# Interface edits in an antibody Fv modelled against a ribonuclease P protein

The target was the protein component of ribonuclease P, the enzyme that trims the 5′ leader from precursor tRNA, from a Spirochaetaceae bacterium. The site comprised its C-terminal tail and neighbouring helices, strands and loops.

Target sequence: MRRSLTRHERLRGRQDIENVFHRGSAYRCRGLAMKCSENGLTWSRVLVVSPRSVGKAVRRNRLRRIGKEIFRTIKYAVCDGYDFVFVVYPGDYSFGARRQQFIRVLSDANLLTIL

Starting Fv: VH: QVQLPESGPRLVKPSETLSLTCSVSGESIFDDEAAATWIRQHPGKGLEWIGNILDPDLIGYSPSLKTRLTISIDTSKNQFYLRLNSATAADTAVYYCARLTRIRNSSGFNVWVMGVWGQGTTVTVSS VL: DIVMTQSPLSLPVTPGEPASISCRSSQSLDAPNGLSRLDWYLQKPGQSPQLLIYLASDRFSGVPDRFSGSGSGTYFTLKISRVEAEDVGVYYCMQSLQTPHTFGQGTKVEIK

Binder residues carry the prefix H: (heavy chain) or L: (light chain), target residues carry none, and numbering is sequential along each chain. All structures and outcomes were computed, so they are plausible predictions that no experiment has verified. Each variant was compared with the parent sequence, meaning the best design up to that point.

## Heavy-chain loops at the helices and N-terminus

H:Leu54Ile/H:Asp55Arg/H:Leu58Pro/H:Gly60Glu gave a large predicted loss. In the parent sequence, both CDR-H2 leucines lay against Tyr76 and Leu115, while H:Asp55 hydrogen-bonded to Tyr76 and formed a salt bridge with Arg99. The variant could not be placed reliably. Repulsion from Arg99 or distortion of the loop by proline may have contributed.

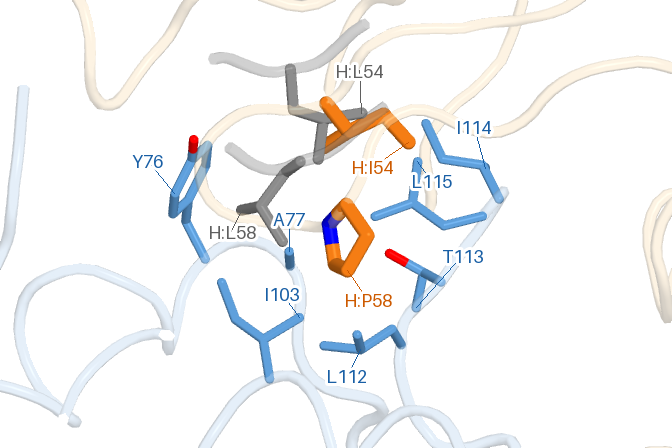
H:Leu54Ile/H:Leu58Pro overlaid on the parent pose near Tyr76, Ile103 and Leu115, with old side chains gray, new ones orange and target residues blue. The close-ups each come from a single predicted structure, whose polar contacts are dashed; the text counts only contacts that most of the models share.

H:Asp32Thr left predicted binding about the same. This CDR-H1 aspartate had rested on Met1, whereas threonine only grazed Arg3, suggesting that the Met1 contact mattered little.

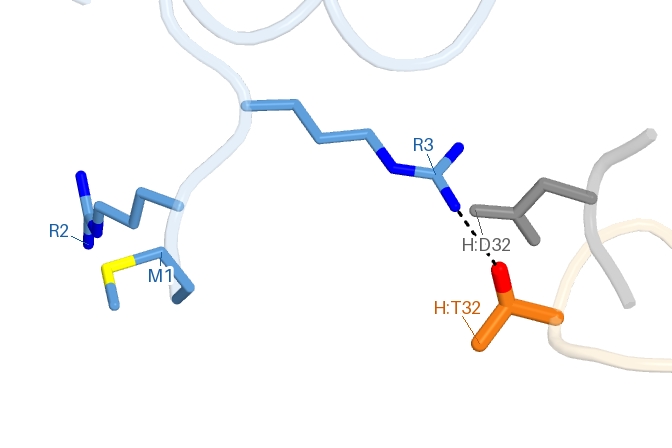
H:Asp32Thr beside Met1, Arg2 and Arg3.

H:Asp55Gly/H:Leu58Lys/H:Ser107Thr/L:Arg37Phe was predicted to weaken binding greatly. No dependable pose emerged, but glycine removed the carboxylate that had paired with Arg99, and lysine put a charge where leucine had met Tyr76, Ile103 and Leu115. The other edited positions had made little or no contact.

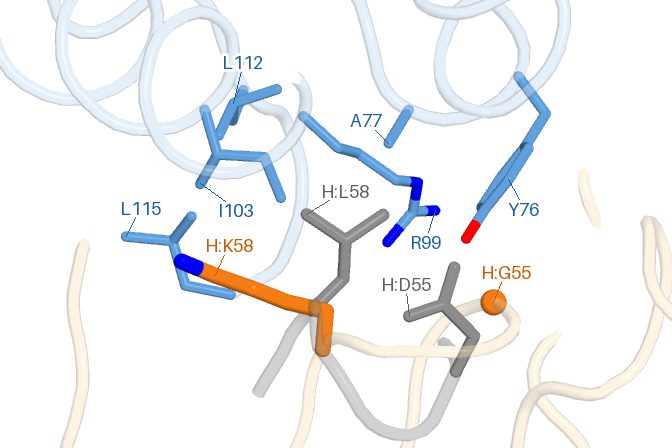
H:Asp55Gly/H:Leu58Lys with Tyr76, Arg99, Ile103 and Leu115.

With H:Asp31Tyr, the modelled interaction was essentially unchanged. A glancing contact with Met1 became an equally faint one with Tyr76, and a new salt bridge from H:Asp32 to Arg3 brought no evident benefit.

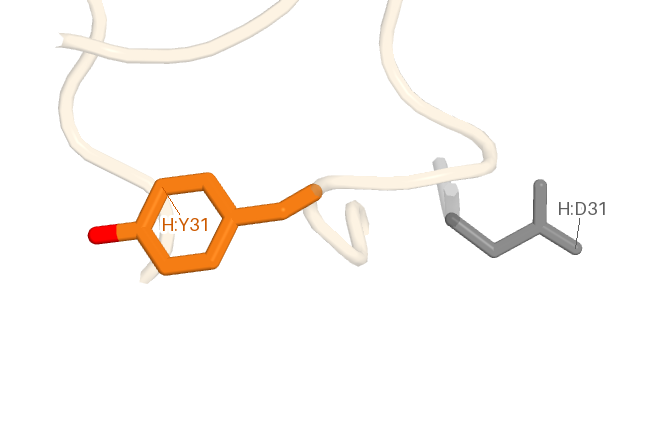
H:Asp31Tyr, with the earlier binder overlaid on the new pose.

## The Asp80 loop and the helical face

H:Phe109His was predicted to be neutral. At this CDR-H3 position, histidine kept the contact with Thr42 but not with Asp80. Hydrogen bonds from H:Asn110 and L:Asn33 to Asp80 also disappeared, so they seemed dispensable.

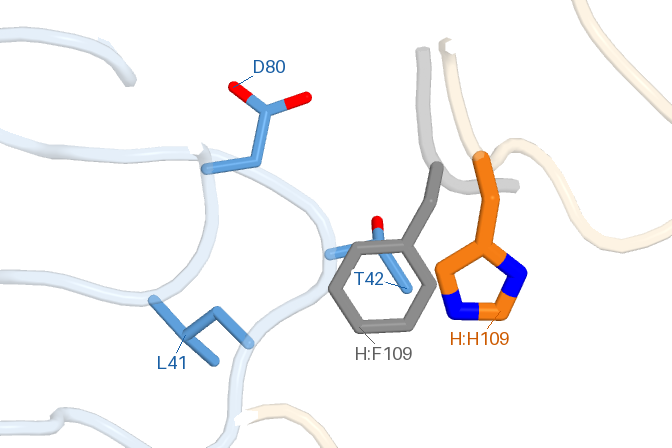
H:Phe109His near Leu41, Thr42 and Asp80.

The modelled interaction became weaker with H:Asp32Met/H:Leu54Val/H:Leu58Trp/H:Phe109Leu. The shorter H:Val54 kept Tyr76 and Ile114 but lost Ala77, Leu115 and its backbone hydrogen bond to Tyr76. H:Trp58 left Tyr76 and Leu115 for Ile74, Ala77 and Leu112. The H:Asp55 hydrogen bond to Tyr76 and the H:Asp57 salt bridge to Arg99 also broke. A poorer CDR-H2 fit was the likely cause, although no edit was isolated.

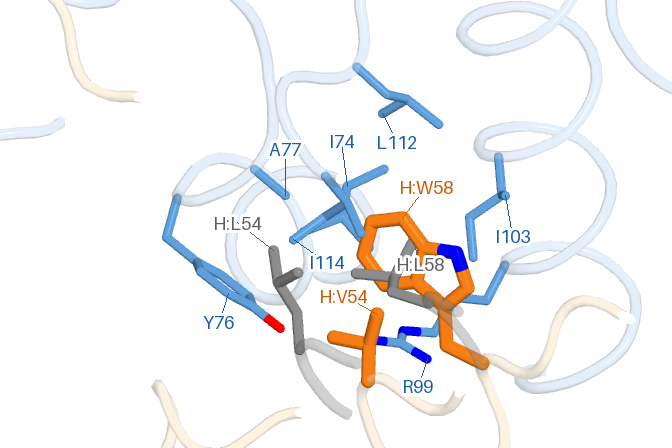
H:Leu54Val/H:Leu58Trp among Ile74, Tyr76, Ile103 and Ile114.

H:Phe109Leu/L:Pro32Phe/L:Asn33Ala/L:Leu97Ile produced neither a predicted gain nor a loss. In CDR-L1, proline had touched Glu38 and Tyr82, while phenylalanine lay along Asp80, Gly81 and Tyr82. Alanine gave up the hydrogen bond to the Asp80 backbone, and H:Leu109 retained only Thr42. This region apparently accepted several arrangements.

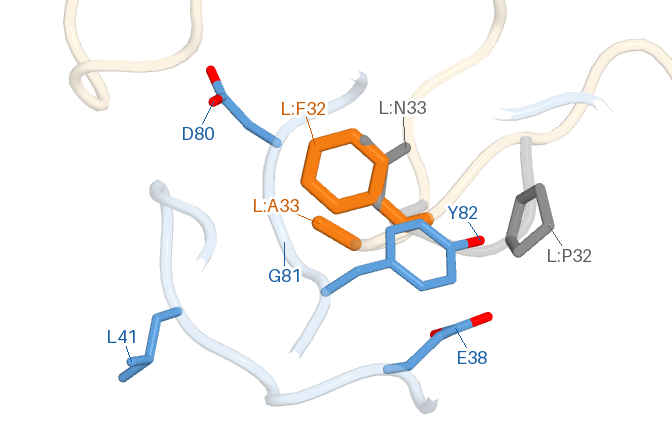
L:Pro32Phe/L:Asn33Ala beside Glu38, Asp80 and Tyr82.

Predicted binding held steady with H:Phe109Asn. The small polar side chain merely brushed Thr42, and the neighbouring hydrogen bonds to Asp80 were again lost, implying that the aromatic ring contributed little.

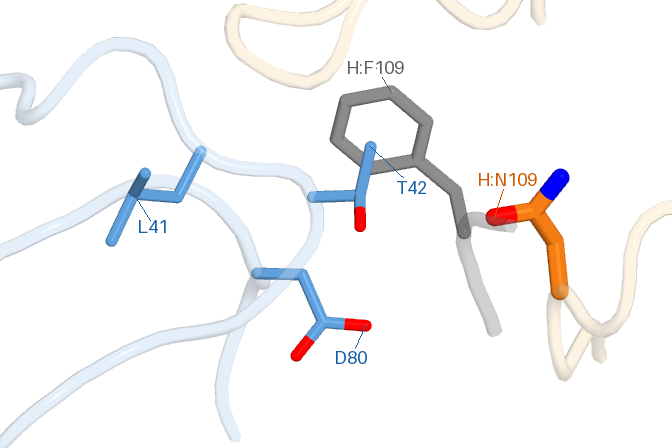
H:Phe109Asn with Leu41, Thr42 and Asp80.

L:Asn33Leu made no appreciable difference to the modelled interaction. Leucine exchanged the hydrogen bond to Asp80 for packing against Gly40, Leu41 and Thr42. CDR-L3 gained hydrogen bonds to the backbone of the target's tail while H:Leu54 lost contacts, and these shifts may have cancelled out.

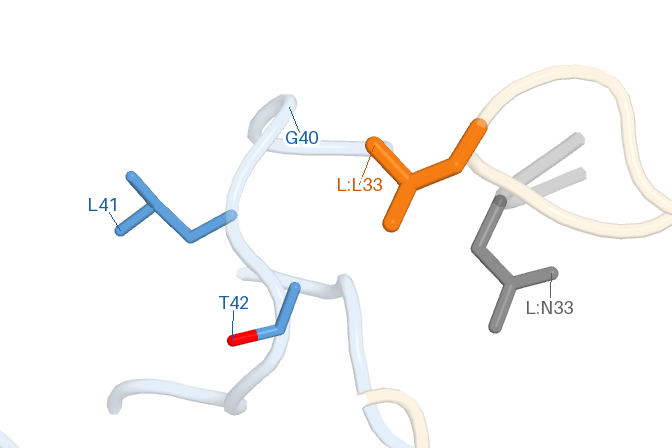
L:Asn33Leu near Gly40, Leu41 and Thr42, with the earlier binder overlaid on the new pose.

## CDR-H3 at the C-terminal tail

H:Trp112Phe was predicted to strengthen binding and was carried forward. Tryptophan had packed against Tyr76 and Ile114, with hydrogen bonds to Thr113 and the Tyr76 backbone. Phenylalanine lacked those bonds but packed against Tyr76, Thr113 and Ile114. The smaller, nonpolar ring probably fitted this space better.

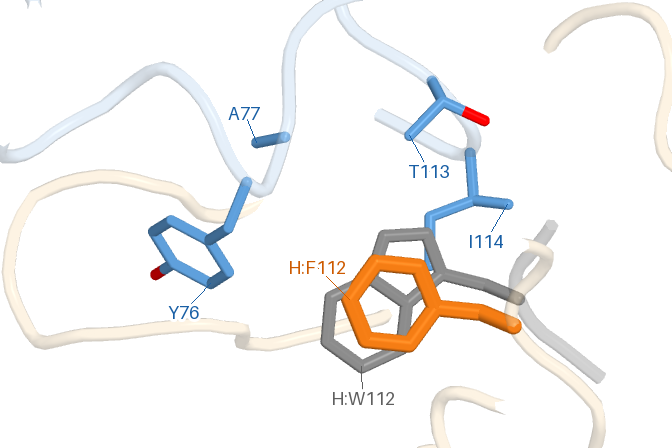
H:Trp112Phe among Tyr76, Ala77, Thr113 and Ile114.

## The CDR-H1 and CDR-L1 flanks

H:Glu33Asn matched the new parent sequence in predicted binding. Neither side chain made a lasting contact with the target, consistent with the charge being unimportant there.

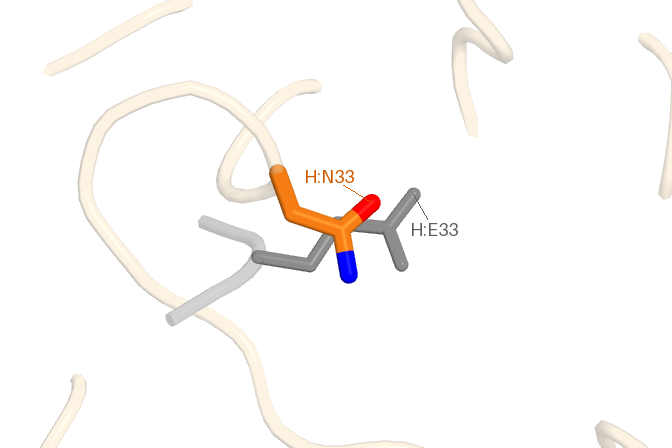
H:Glu33Asn, with no target residue near enough to draw.

A large predicted loss followed H:Asp32Glu/H:Leu54His/H:Phe112Pro/L:Asn33Arg. H:His54 lost Ala77 and Leu115, and H:Pro112 lost Tyr76 and Ile114. H:Glu32 preserved the salt bridge to Arg3 now present in the parent sequence, and L:Arg33 added one to Glu38. These peripheral charge pairs apparently could not compensate for the missing central packing.

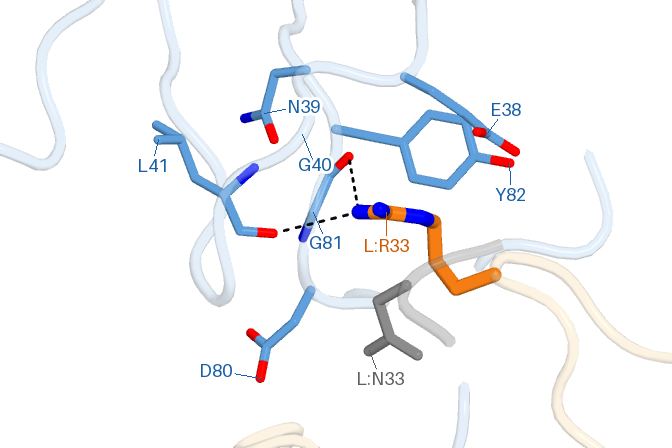
L:Asn33Arg with Glu38, Leu41, Gly81 and Tyr82.

H:Glu33Asn/H:Ala36Ser/L:Pro32Gly/L:Ser36Lys made the modelled interaction stronger, and this variant became the parent sequence. Glycine only skimmed Glu38 and Tyr82, where proline had packed, and the other edited positions had no stable contact before or after. Elsewhere, H:Asp32 settled against Tyr76 while H:Leu54 lost its backbone hydrogen bond to that residue. The contacts did not explain the gain, and H:Glu33Asn alone had been neutral.

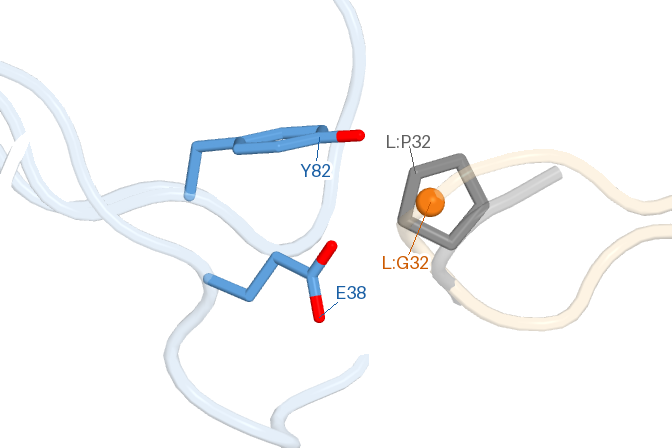
L:Pro32Gly beside Glu38 and Tyr82.

H:Ile29Val/H:Phe30Lys/H:Asp31Ser/H:Thr101Ser gave a predicted gain, and all of its edits were kept. H:Lys30 lost a faint contact with Arg2, H:Ser31 acquired one with Tyr76, and the unedited H:Leu58 now also reached Leu112. An indirect adjustment of the loops was possible, but no single edit could be credited.

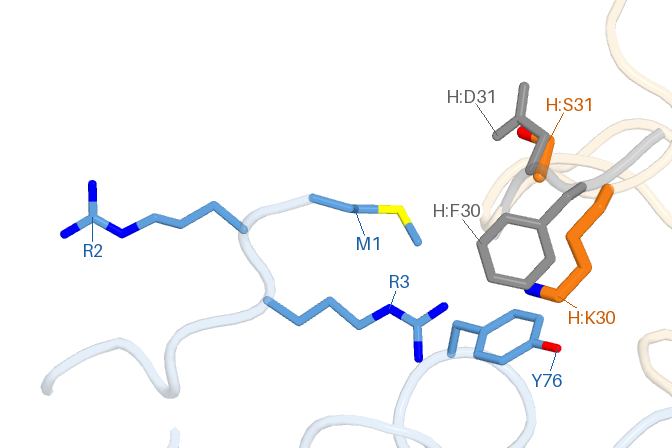
H:Phe30Lys/H:Asp31Ser near Met1, Arg2, Arg3 and Tyr76.

## CDR-H2 between the helices and the tail

H:Asn52Leu left the modelled interaction about as strong as before. A hydrogen bond to the Ile114 backbone gave way to packing against Ile114 and Leu115, and L:His101 bonded to that backbone instead. The exchange of polar for nonpolar contact appeared roughly even.

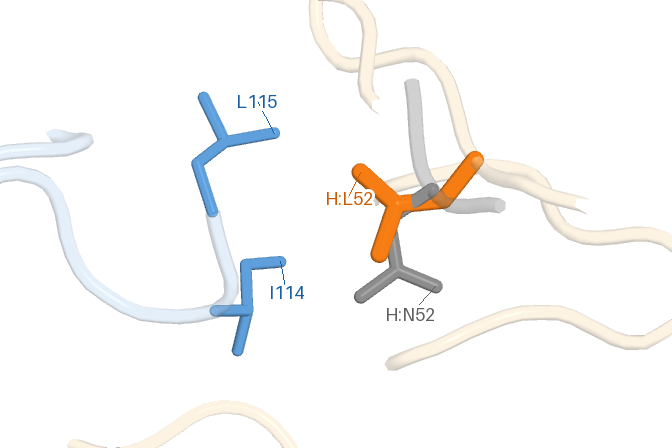
H:Asn52Leu beside Ile114 and Leu115.

With H:Leu58Val/H:Ile59Thr/H:Phe112Gly/L:Asn33Val, the modelled interaction became much weaker. H:Val58 retained Ile103 and Leu115 but no longer reached Tyr76 or Leu112. H:Gly112 replaced the ring's packing against Thr113 and Ile114 with a backbone hydrogen bond to Thr113, and H:Leu54 lost Ala77 and Leu115. L:Val33 shifted from Asp80 and Tyr82 to Glu38 and Gly81. New hydrogen bonds seemed a poor substitute for nonpolar bulk, although the edits were not separated.

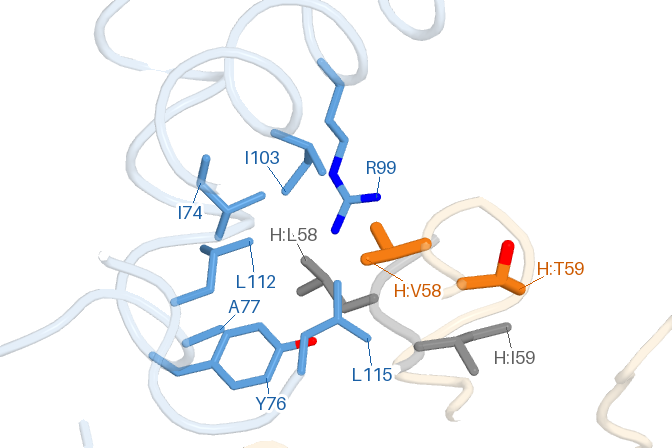
H:Leu58Val/H:Ile59Thr with Tyr76, Ile103, Leu112 and Leu115.

H:Ala35Ser/H:Leu58Asp/H:Gly108Leu/L:Leu97Phe was predicted to weaken binding severely. The variant's pose was too uncertain to assign contacts. Aspartate would have placed a charge among Tyr76, Ile103, Leu112 and Leu115, where leucine had packed. Replacing H:Gly108 might also have disturbed its backbone hydrogen bond to Thr42.

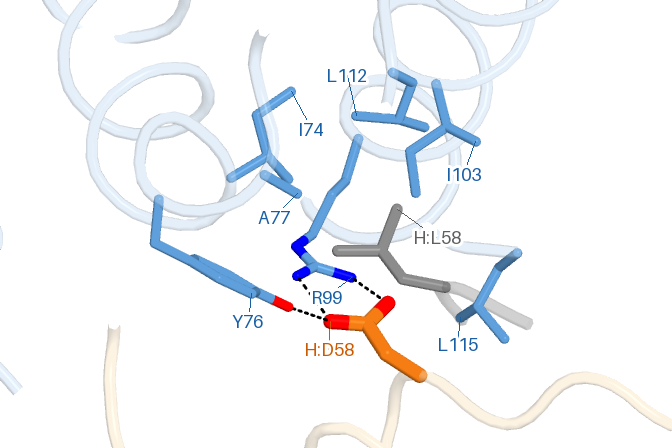
H:Leu58Asp among Tyr76, Ile103, Leu112 and Leu115.

## The whole interface

The best design combined H:Trp112Phe, H:Glu33Asn/H:Ala36Ser/L:Pro32Gly/L:Ser36Lys and H:Ile29Val/H:Phe30Lys/H:Asp31Ser/H:Thr101Ser. It showed a large predicted gain over the starting Fv, with a confidently modelled interface.

Final Fv: VH: QVQLPESGPRLVKPSETLSLTCSVSGESVKSDNAASTWIRQHPGKGLEWIGNILDPDLIGYSPSLKTRLTISIDTSKNQFYLRLNSATAADTAVYYCARLSRIRNSSGFNVFVMGVWGQGTTVTVSS VL: DIVMTQSPLSLPVTPGEPASISCRSSQSLDAGNGLKRLDWYLQKPGQSPQLLIYLASDRFSGVPDRFSGSGSGTYFTLKISRVEAEDVGVYYCMQSLQTPHTFGQGTKVEIK

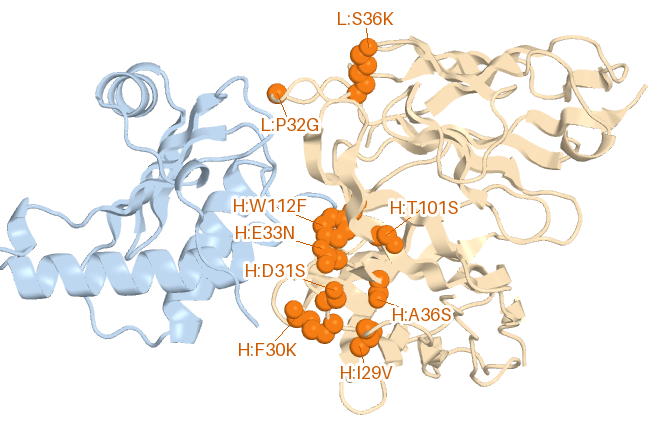
The final complex, with the target pale blue, the binder pale orange and side chains that differ from the start as orange spheres.

The predictions favored a closely fitted nonpolar centre against Tyr76, Ala77, Ile103 and the tail from Leu112 to Leu115. H:Leu54, H:Leu58 and H:Phe112 supplied it, supported by H:Leu100, L:Thr99 and L:His101. Phenylalanine in place of H:Trp112 was the only gain traced to a single edit. Beside this centre, the acidic H:Asp55 and H:Asp57 paired with Arg99.

The predictions argued against replacing either CDR-H2 leucine, especially H:Leu58 with a charged residue or proline, and against removing the H:Asp55 charge or the H:Phe112 ring, although all of this evidence came from combined edits. H:Asp32, H:Asn52, H:Phe109 and L:Asn33 tolerated substitution, and extra polar contacts did not rescue a disrupted centre. The favored approach was to preserve the central leucines, phenylalanine and acidic pair while varying the residues around them.